Q: The target is a GNAT-family acetyltransferase domain protein from the Terrabacteria group.

Target sequence: MDYQEFGPERALEAIEIYGRNGWQDYLSQRDLIGRALDASLYTLGAFDGGRLAGFVRCVGDGTFVVLVQDLIVDPSYWRQGIGGTLLAHASQRFSQVPHFLLLTDEADGRANAFYQAMGMVTNDHGWDVAAYFRPRGRLLGA

Starting minibinder: DDIIREFFRVFMNKEELKESIKYLIEFYESEGEEEKVEELEELLEEAENADPEDEEKILELALKFWELLMDFHP

This is the structural model for those sequences.
Amino acid sequence: MDYQEFGPERALEAIEIYGRNGWQDYLSQRDLIGRALDASLYTLGAFDGGRLAGFVRCVGDGTFVVLVQDLIVDPSYWRQGIGGTLLAHASQRFSQVPHFLLLTDEADGRANAFYQAMGMVTNDHGWDVAAYFRPRGRLLGA
Amino acid sequence: DDIIREFFRVFMNKEELKESIKYLIEFYESEGEEEKVEELEELLEEAENADPEDEEKILELALKFWELLMDFHP
Repeated sequence: MDYQEFGPERALEAIEIYGRNGWQDYLSQRDLIGRALDASLYTLGAFDGGRLAGFVRCVGDGTFVVLVQDLIVDPSYWRQGIGGTLLAHASQRFSQVPHFLLLTDEADGRANAFYQAMGMVTNDHGWDVAAYFRPRGRLLGA
Repeated sequence: DDIIREFFRVFMNKEELKESIKYLIEFYESEGEEEKVEELEELLEEAENADPEDEEKILELALKFWELLMDFHP
């Protein structure tokens, strides 16, 4: 598996992976995905002989804040450590950034166990902050 | 060294490794996966007995944990 950064030139492959994972909110906005990739701070793909198997997409300033917006693996490549390897790459790349965070569905027991097993914590572990959202809907991609 | 080894060297000391193992035990207990719980409980005991300054031993245990974690996530 080769890990390489990519951009909007692979938007169609990213769209396919969103679709195979059932991330319908991204598919309903498919014409904006190329723009999102172009504006992202860091998008690392896992490639199997040139085929995109999964990716991590980070946004932010790369100095004080990084949000992992997407961590997604094609279902045909699950259980091969690709998701953890992508997150490890992002974690190392931004190891000096004080706010390195993501949002995931609270009800997703596997995702929450995974992120905690990777050493991340929820906001009830001594983080004295609140998160505020405009009530417009959610895009949870991690 | 690969990215996973470097990740664990940077992000996982003995106490963090123990906490990570406990989270996975709790998840598998809730799922009724008794064999996976037993594997992880053995690994937790090895981590509890490890010298916190023995970084190579802690890394060895973290890589064993990673093998179990690979089967866990997408």

A: Every structure and binding outcome here is computed rather than measured.

Q: What does the binder mutation F65->Q do?

A: Predicted affinity is essentially unchanged, so the parent sequence stays. In helix 4, F65 rests against the target's A117, which glutamine only grazes. That contact seems to matter little.

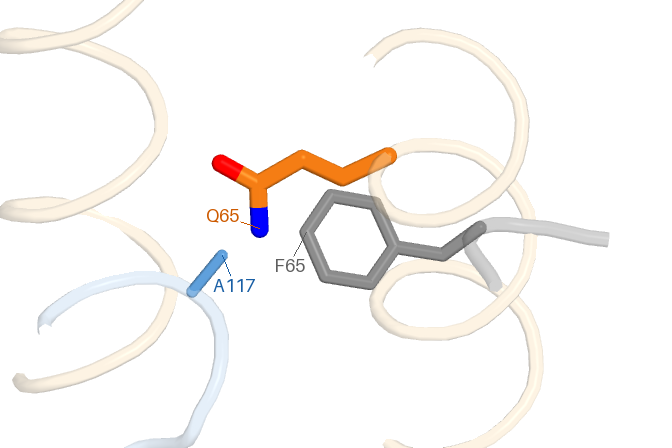
F65->Q beside target A117, with the old side chain gray, the new one orange and target residues blue. In every panel, a dashed line is a polar contact in that particular model; the text counts only contacts that most of the models share.

Q: And F11->Q, in helix 1?

A: It is computed to be neutral and is not kept. The ring lies against target S91, while glutamine finds no lasting partner, suggesting another dispensable contact.

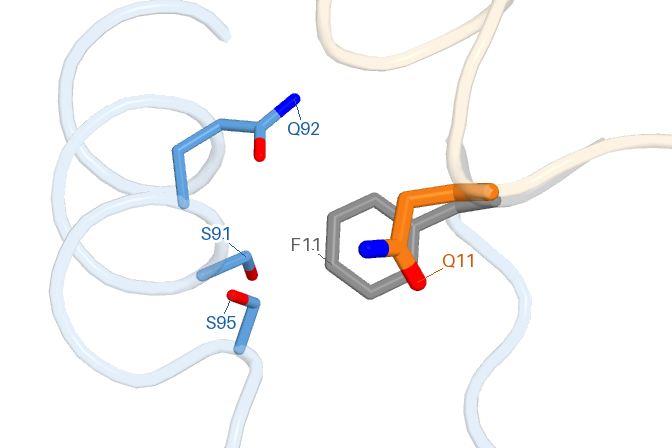
F11->Q with target S91, Q92 and S95.

Q: What about S20->W together with F72->M?

A: The pair performs like the parent sequence in silico and is set aside. In helix 2, tryptophan trades serine's hydrogen bond to the target's A117 backbone for contact across A117, M118 and G119. In helix 4, methionine preserves phenylalanine's contacts with target R110, A113 and F114.

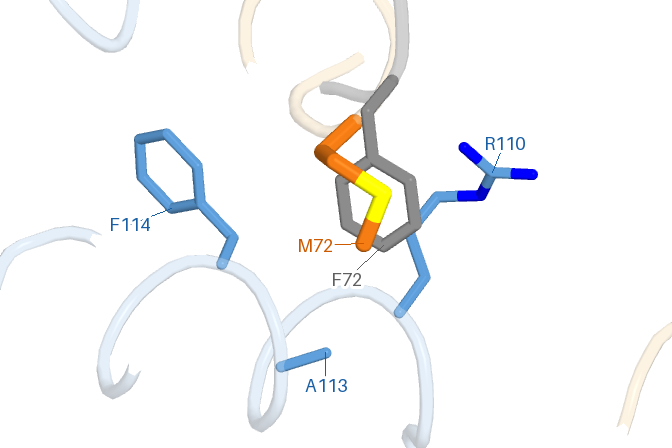
F72->M with target R110, A113 and F114.

Q: How does I4->T fare?

A: Predicted affinity is lower, and the mutation is dropped. In helix 1, I4 leans on target T85. With the smaller, more polar threonine, the binder cannot be placed reliably, so a need for hydrophobic bulk here is only an inference.

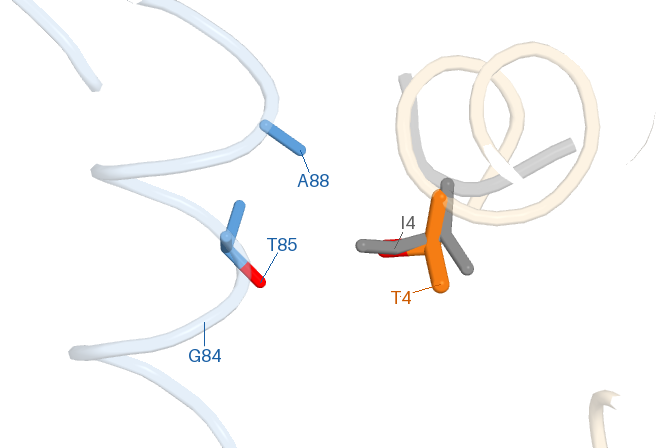
I4->T with target G84, T85 and A88.

Q: What happens with M12->F?

A: It is predicted to boost binding greatly and joins the parent sequence. This loop methionine only brushes target A117, whereas phenylalanine settles against M118 and G119. A flat ring plausibly suits the backbone that glycine leaves exposed. Elsewhere, binder S20 and P74 gain hydrogen bonds to the target backbone at Q116 and G83, respectively.

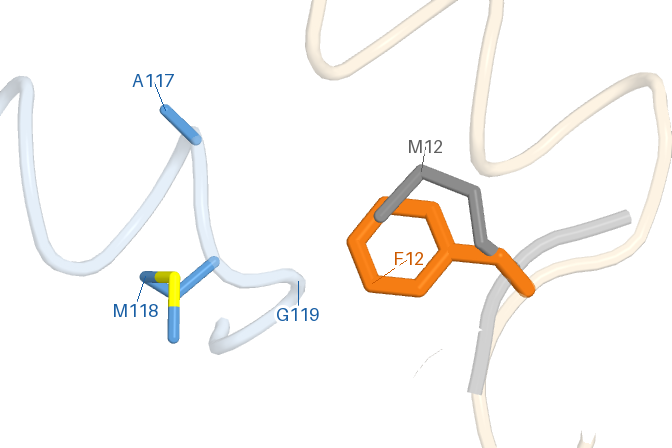
M12->F with target A117, M118 and G119.

Q: Does E19->S change anything?

A: Predicted affinity holds level, and E19 stays. Neither side chain at this helix 2 position makes a stable contact with the target.

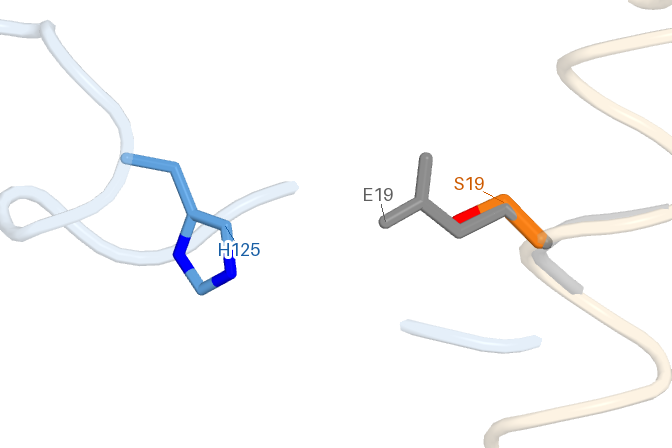
E19->S with target H125.

Q: And L69->Y, in helix 4?

A: It is computed to be strongly unfavorable and is discarded. Leucine nestles against target A117 and M118. Tyrosine retains both and reaches F114, hydrogen bonding to its backbone, but binder W66 and P74 lose contact with target G81 and V73, respectively. The larger ring may crowd the site and displace its neighbors.

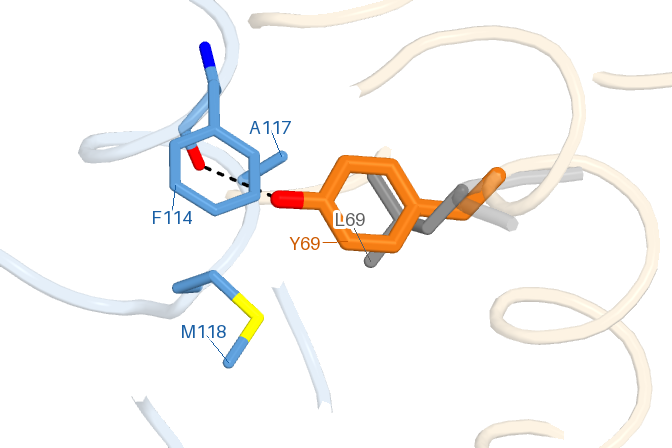
L69->Y with target F114, A117 and M118.

Q: What comes of V10->L?

A: It ties with the parent sequence in silico and is not adopted. Leucine extends from helix 1 to meet target Q92, which valine only skims. Meanwhile, binder P74 loses its hold on target V73 and G83, perhaps offsetting any gain.

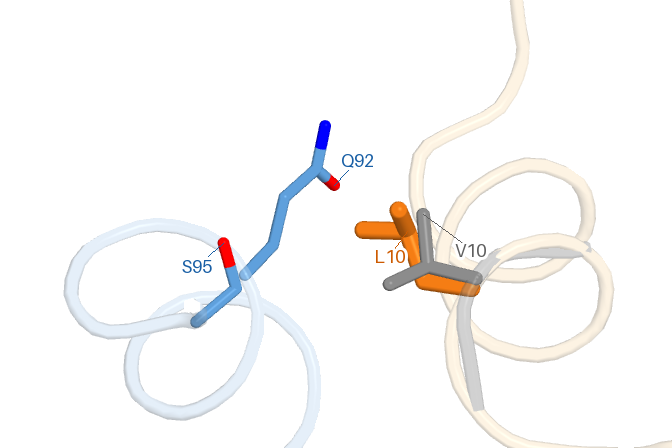
V10->L with target Q92 and S95.

Q: How about H73->Y, in the binder's tail?

A: Predicted binding is about the same, so histidine stays. It touches target F114, and tyrosine adds R110 and A111 to no evident benefit.

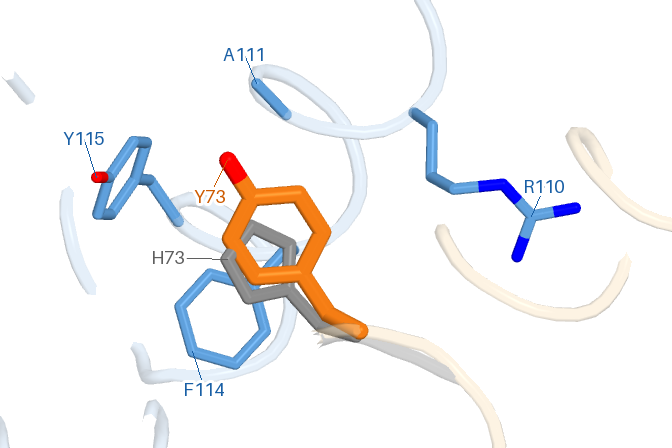
H73->Y with target R110, A111, F114 and Y115.

Q: What do F7->L and F72->N do together?

A: They are predicted to diminish binding sharply and are dropped. In the parent sequence, F7 in helix 1 sits against target A88, S91 and M118, while F72 covers R110, A113 and F114. The variant has no dependable binding arrangement. Lost hydrophobic surface is a plausible cause, but neither mutation can be singled out.

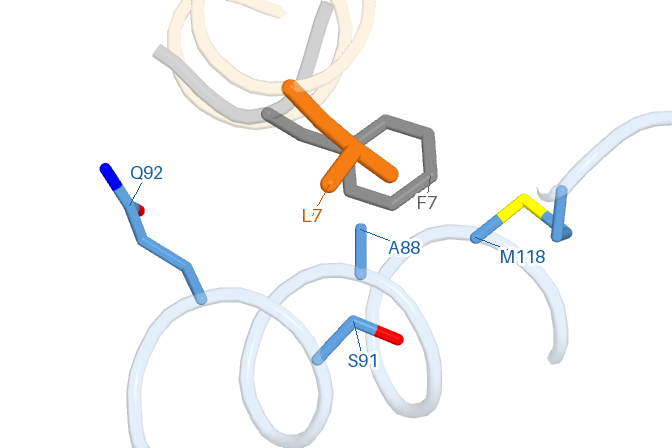
F7->L with target A88, S91, Q92 and M118.

Q: And F12->R?

A: Predicted affinity is far lower, so F12 remains. Arginine hydrogen bonds to the backbone of target A117 and M118 but gives up the ring's fit against M118 and G119. Taken with methionine's result, this suggests that close nonpolar contact counts for more here than hydrogen bonds.

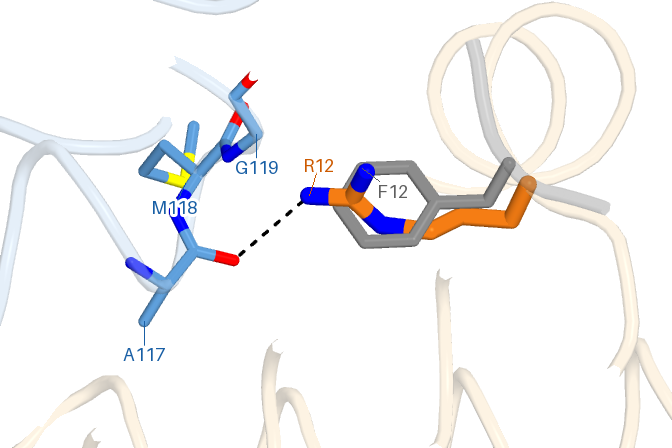
F12->R with target A117, M118 and G119.

Q: What does V10->I do?

A: It is computed to make no real difference and is left out. Like valine, isoleucine hardly reaches target Q92. Position 10 seems indifferent among these aliphatic side chains.

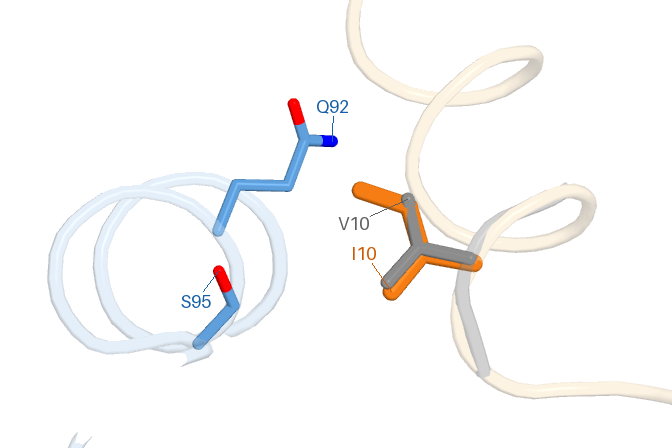
V10->I with target Q92 and S95.

Q: How does F72->V compare?

A: It outperforms the parent sequence in silico and is carried forward. Valine keeps the backbone hydrogen bond to target R110 and the contact with F114, but no longer lies against R110 or A113. Binder E31 gains a salt bridge with R110, and binder H73 reaches target L71 and G83. The smaller side chain may let its neighbors settle closer.

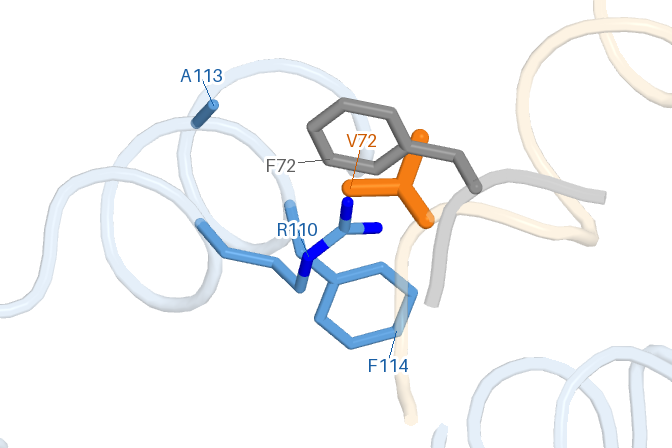
F72->V with target R110, A113 and F114.

Q: What about Y23->F with V72->S?

A: The combination is computed to be highly unfavorable and is rejected. In helix 2, phenylalanine still touches target Q116 but lacks the hydroxyl that hydrogen bonds to H125. Serine keeps the backbone bond to target R110 but loses F114. Either loss, or both, could be responsible.

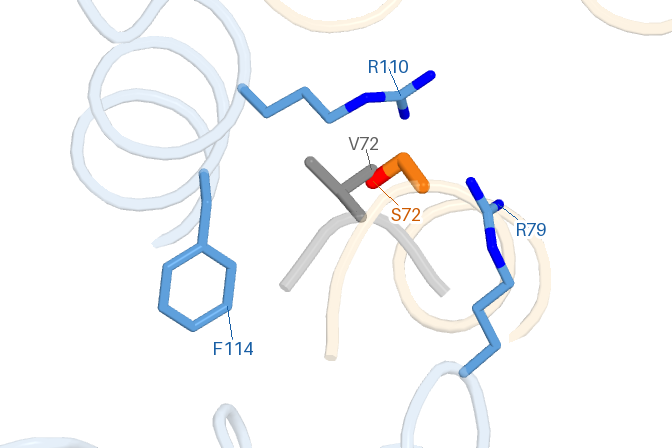
V72->S with target R79, R110 and F114.

Q: And M70->K with H73->S?

A: Predicted affinity is higher, and both enter the parent sequence. In helix 4, lysine contacts target Q80 and G81, as methionine does. Histidine touches target L71, G83 and F114. Serine instead sits against G81 and F114 and hydrogen bonds to the backbone of R79, G83 and G84, although the binder's E31 salt bridge and V72 hydrogen bond to target R110 disappear. A small polar residue plausibly suits this glycine-rich stretch, but the trial does not separate the two mutations.

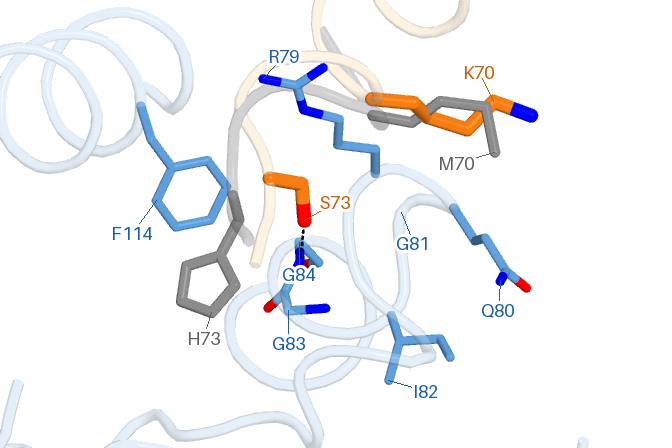
H73->S and M70->K with target R79, Q80, G81, G83, G84 and F114.

Q: What is the effect of F65->H?

A: Predicted binding hardly moves, and F65 stays. Like glutamine earlier, histidine only grazes target A117, again suggesting that phenylalanine's closer contact is optional.

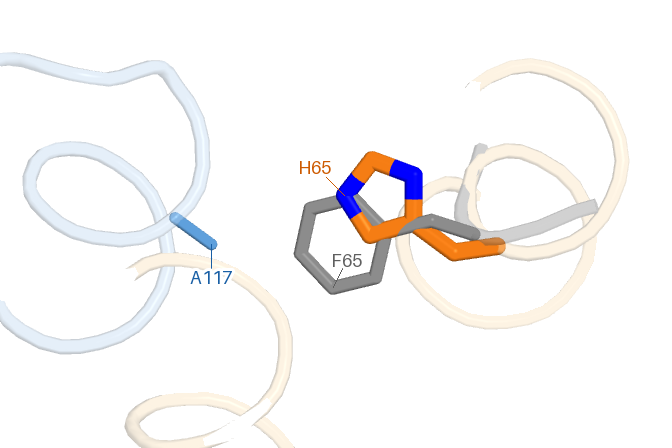
F65->H with target A117.

Q: What about E6->A with S73->V?

A: The pair underperforms by a wide margin in silico and is not kept. In helix 1, glutamate and alanine both make only glancing contact with target Q92. Valine still touches target F114, but it lacks serine's hydroxyl, and the G81 contact and the hydrogen bonds to R79, G83 and G84 all vanish. That points toward position 73, though a contribution from E6->A cannot be excluded.

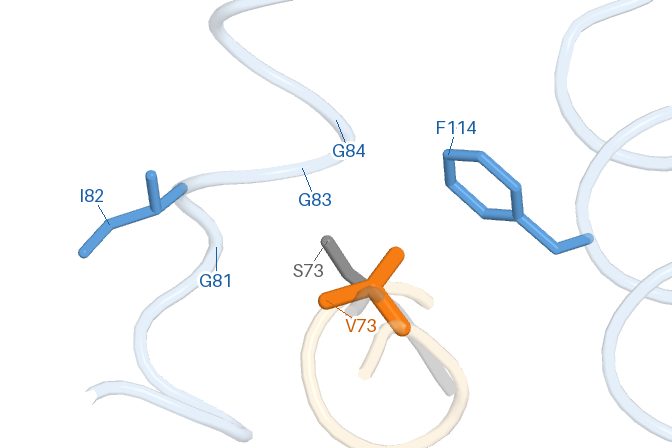
S73->V with target G81, I82, G83, G84 and F114.

Q: Which design is best overall?

A: The one carrying M12->F, M70->K, F72->V and H73->S. It far outperforms the starting design in silico, and its interface is predicted with confidence.

Final sequence: DDIIREFFRVFFNKEELKESIKYLIEFYESEGEEEKVEELEELLEEAENADPEDEEKILELALKFWELLKDVSP

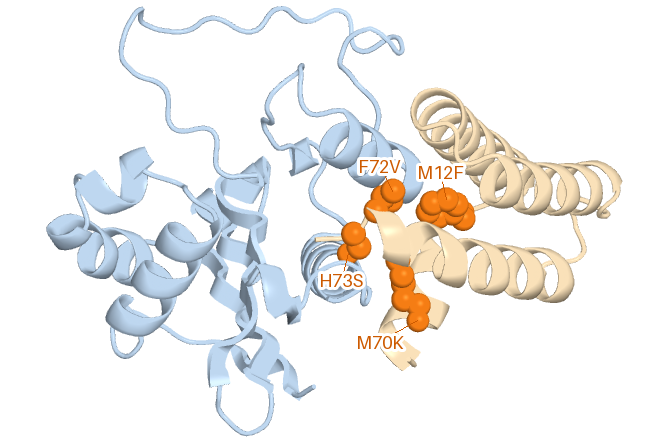
The final complex, with the target pale blue, the binder pale orange and side chains that differ from the start as orange spheres.

Q: What does this target want from a binder?

A: The predictions favor nonpolar coverage of two target helices. Binder I4 meets target T85, F7 spans A88, S91 and M118, F12 covers M118 and G119, and L69 fits against F114, A117 and M118. Position 12 does best with an aromatic ring, position 69 prefers leucine to tyrosine, and position 72 prefers compact valine to phenylalanine beside target F114.

They also favor polar anchors: binder S73 on the target backbone at R79, G83 and G84, and Y23 on target H125. The evidence for these, and for F7 and K70, comes from paired mutations. Binder positions 10, 11, 19 and 65 tolerate the substitutions tried.

The predictions argue against threonine at 4, arginine at 12 and tyrosine at 69, and, with less certain attribution, against asparagine or serine at 72 and valine at 73. Extra contacts or hydrogen bonds alone do not ensure higher predicted affinity.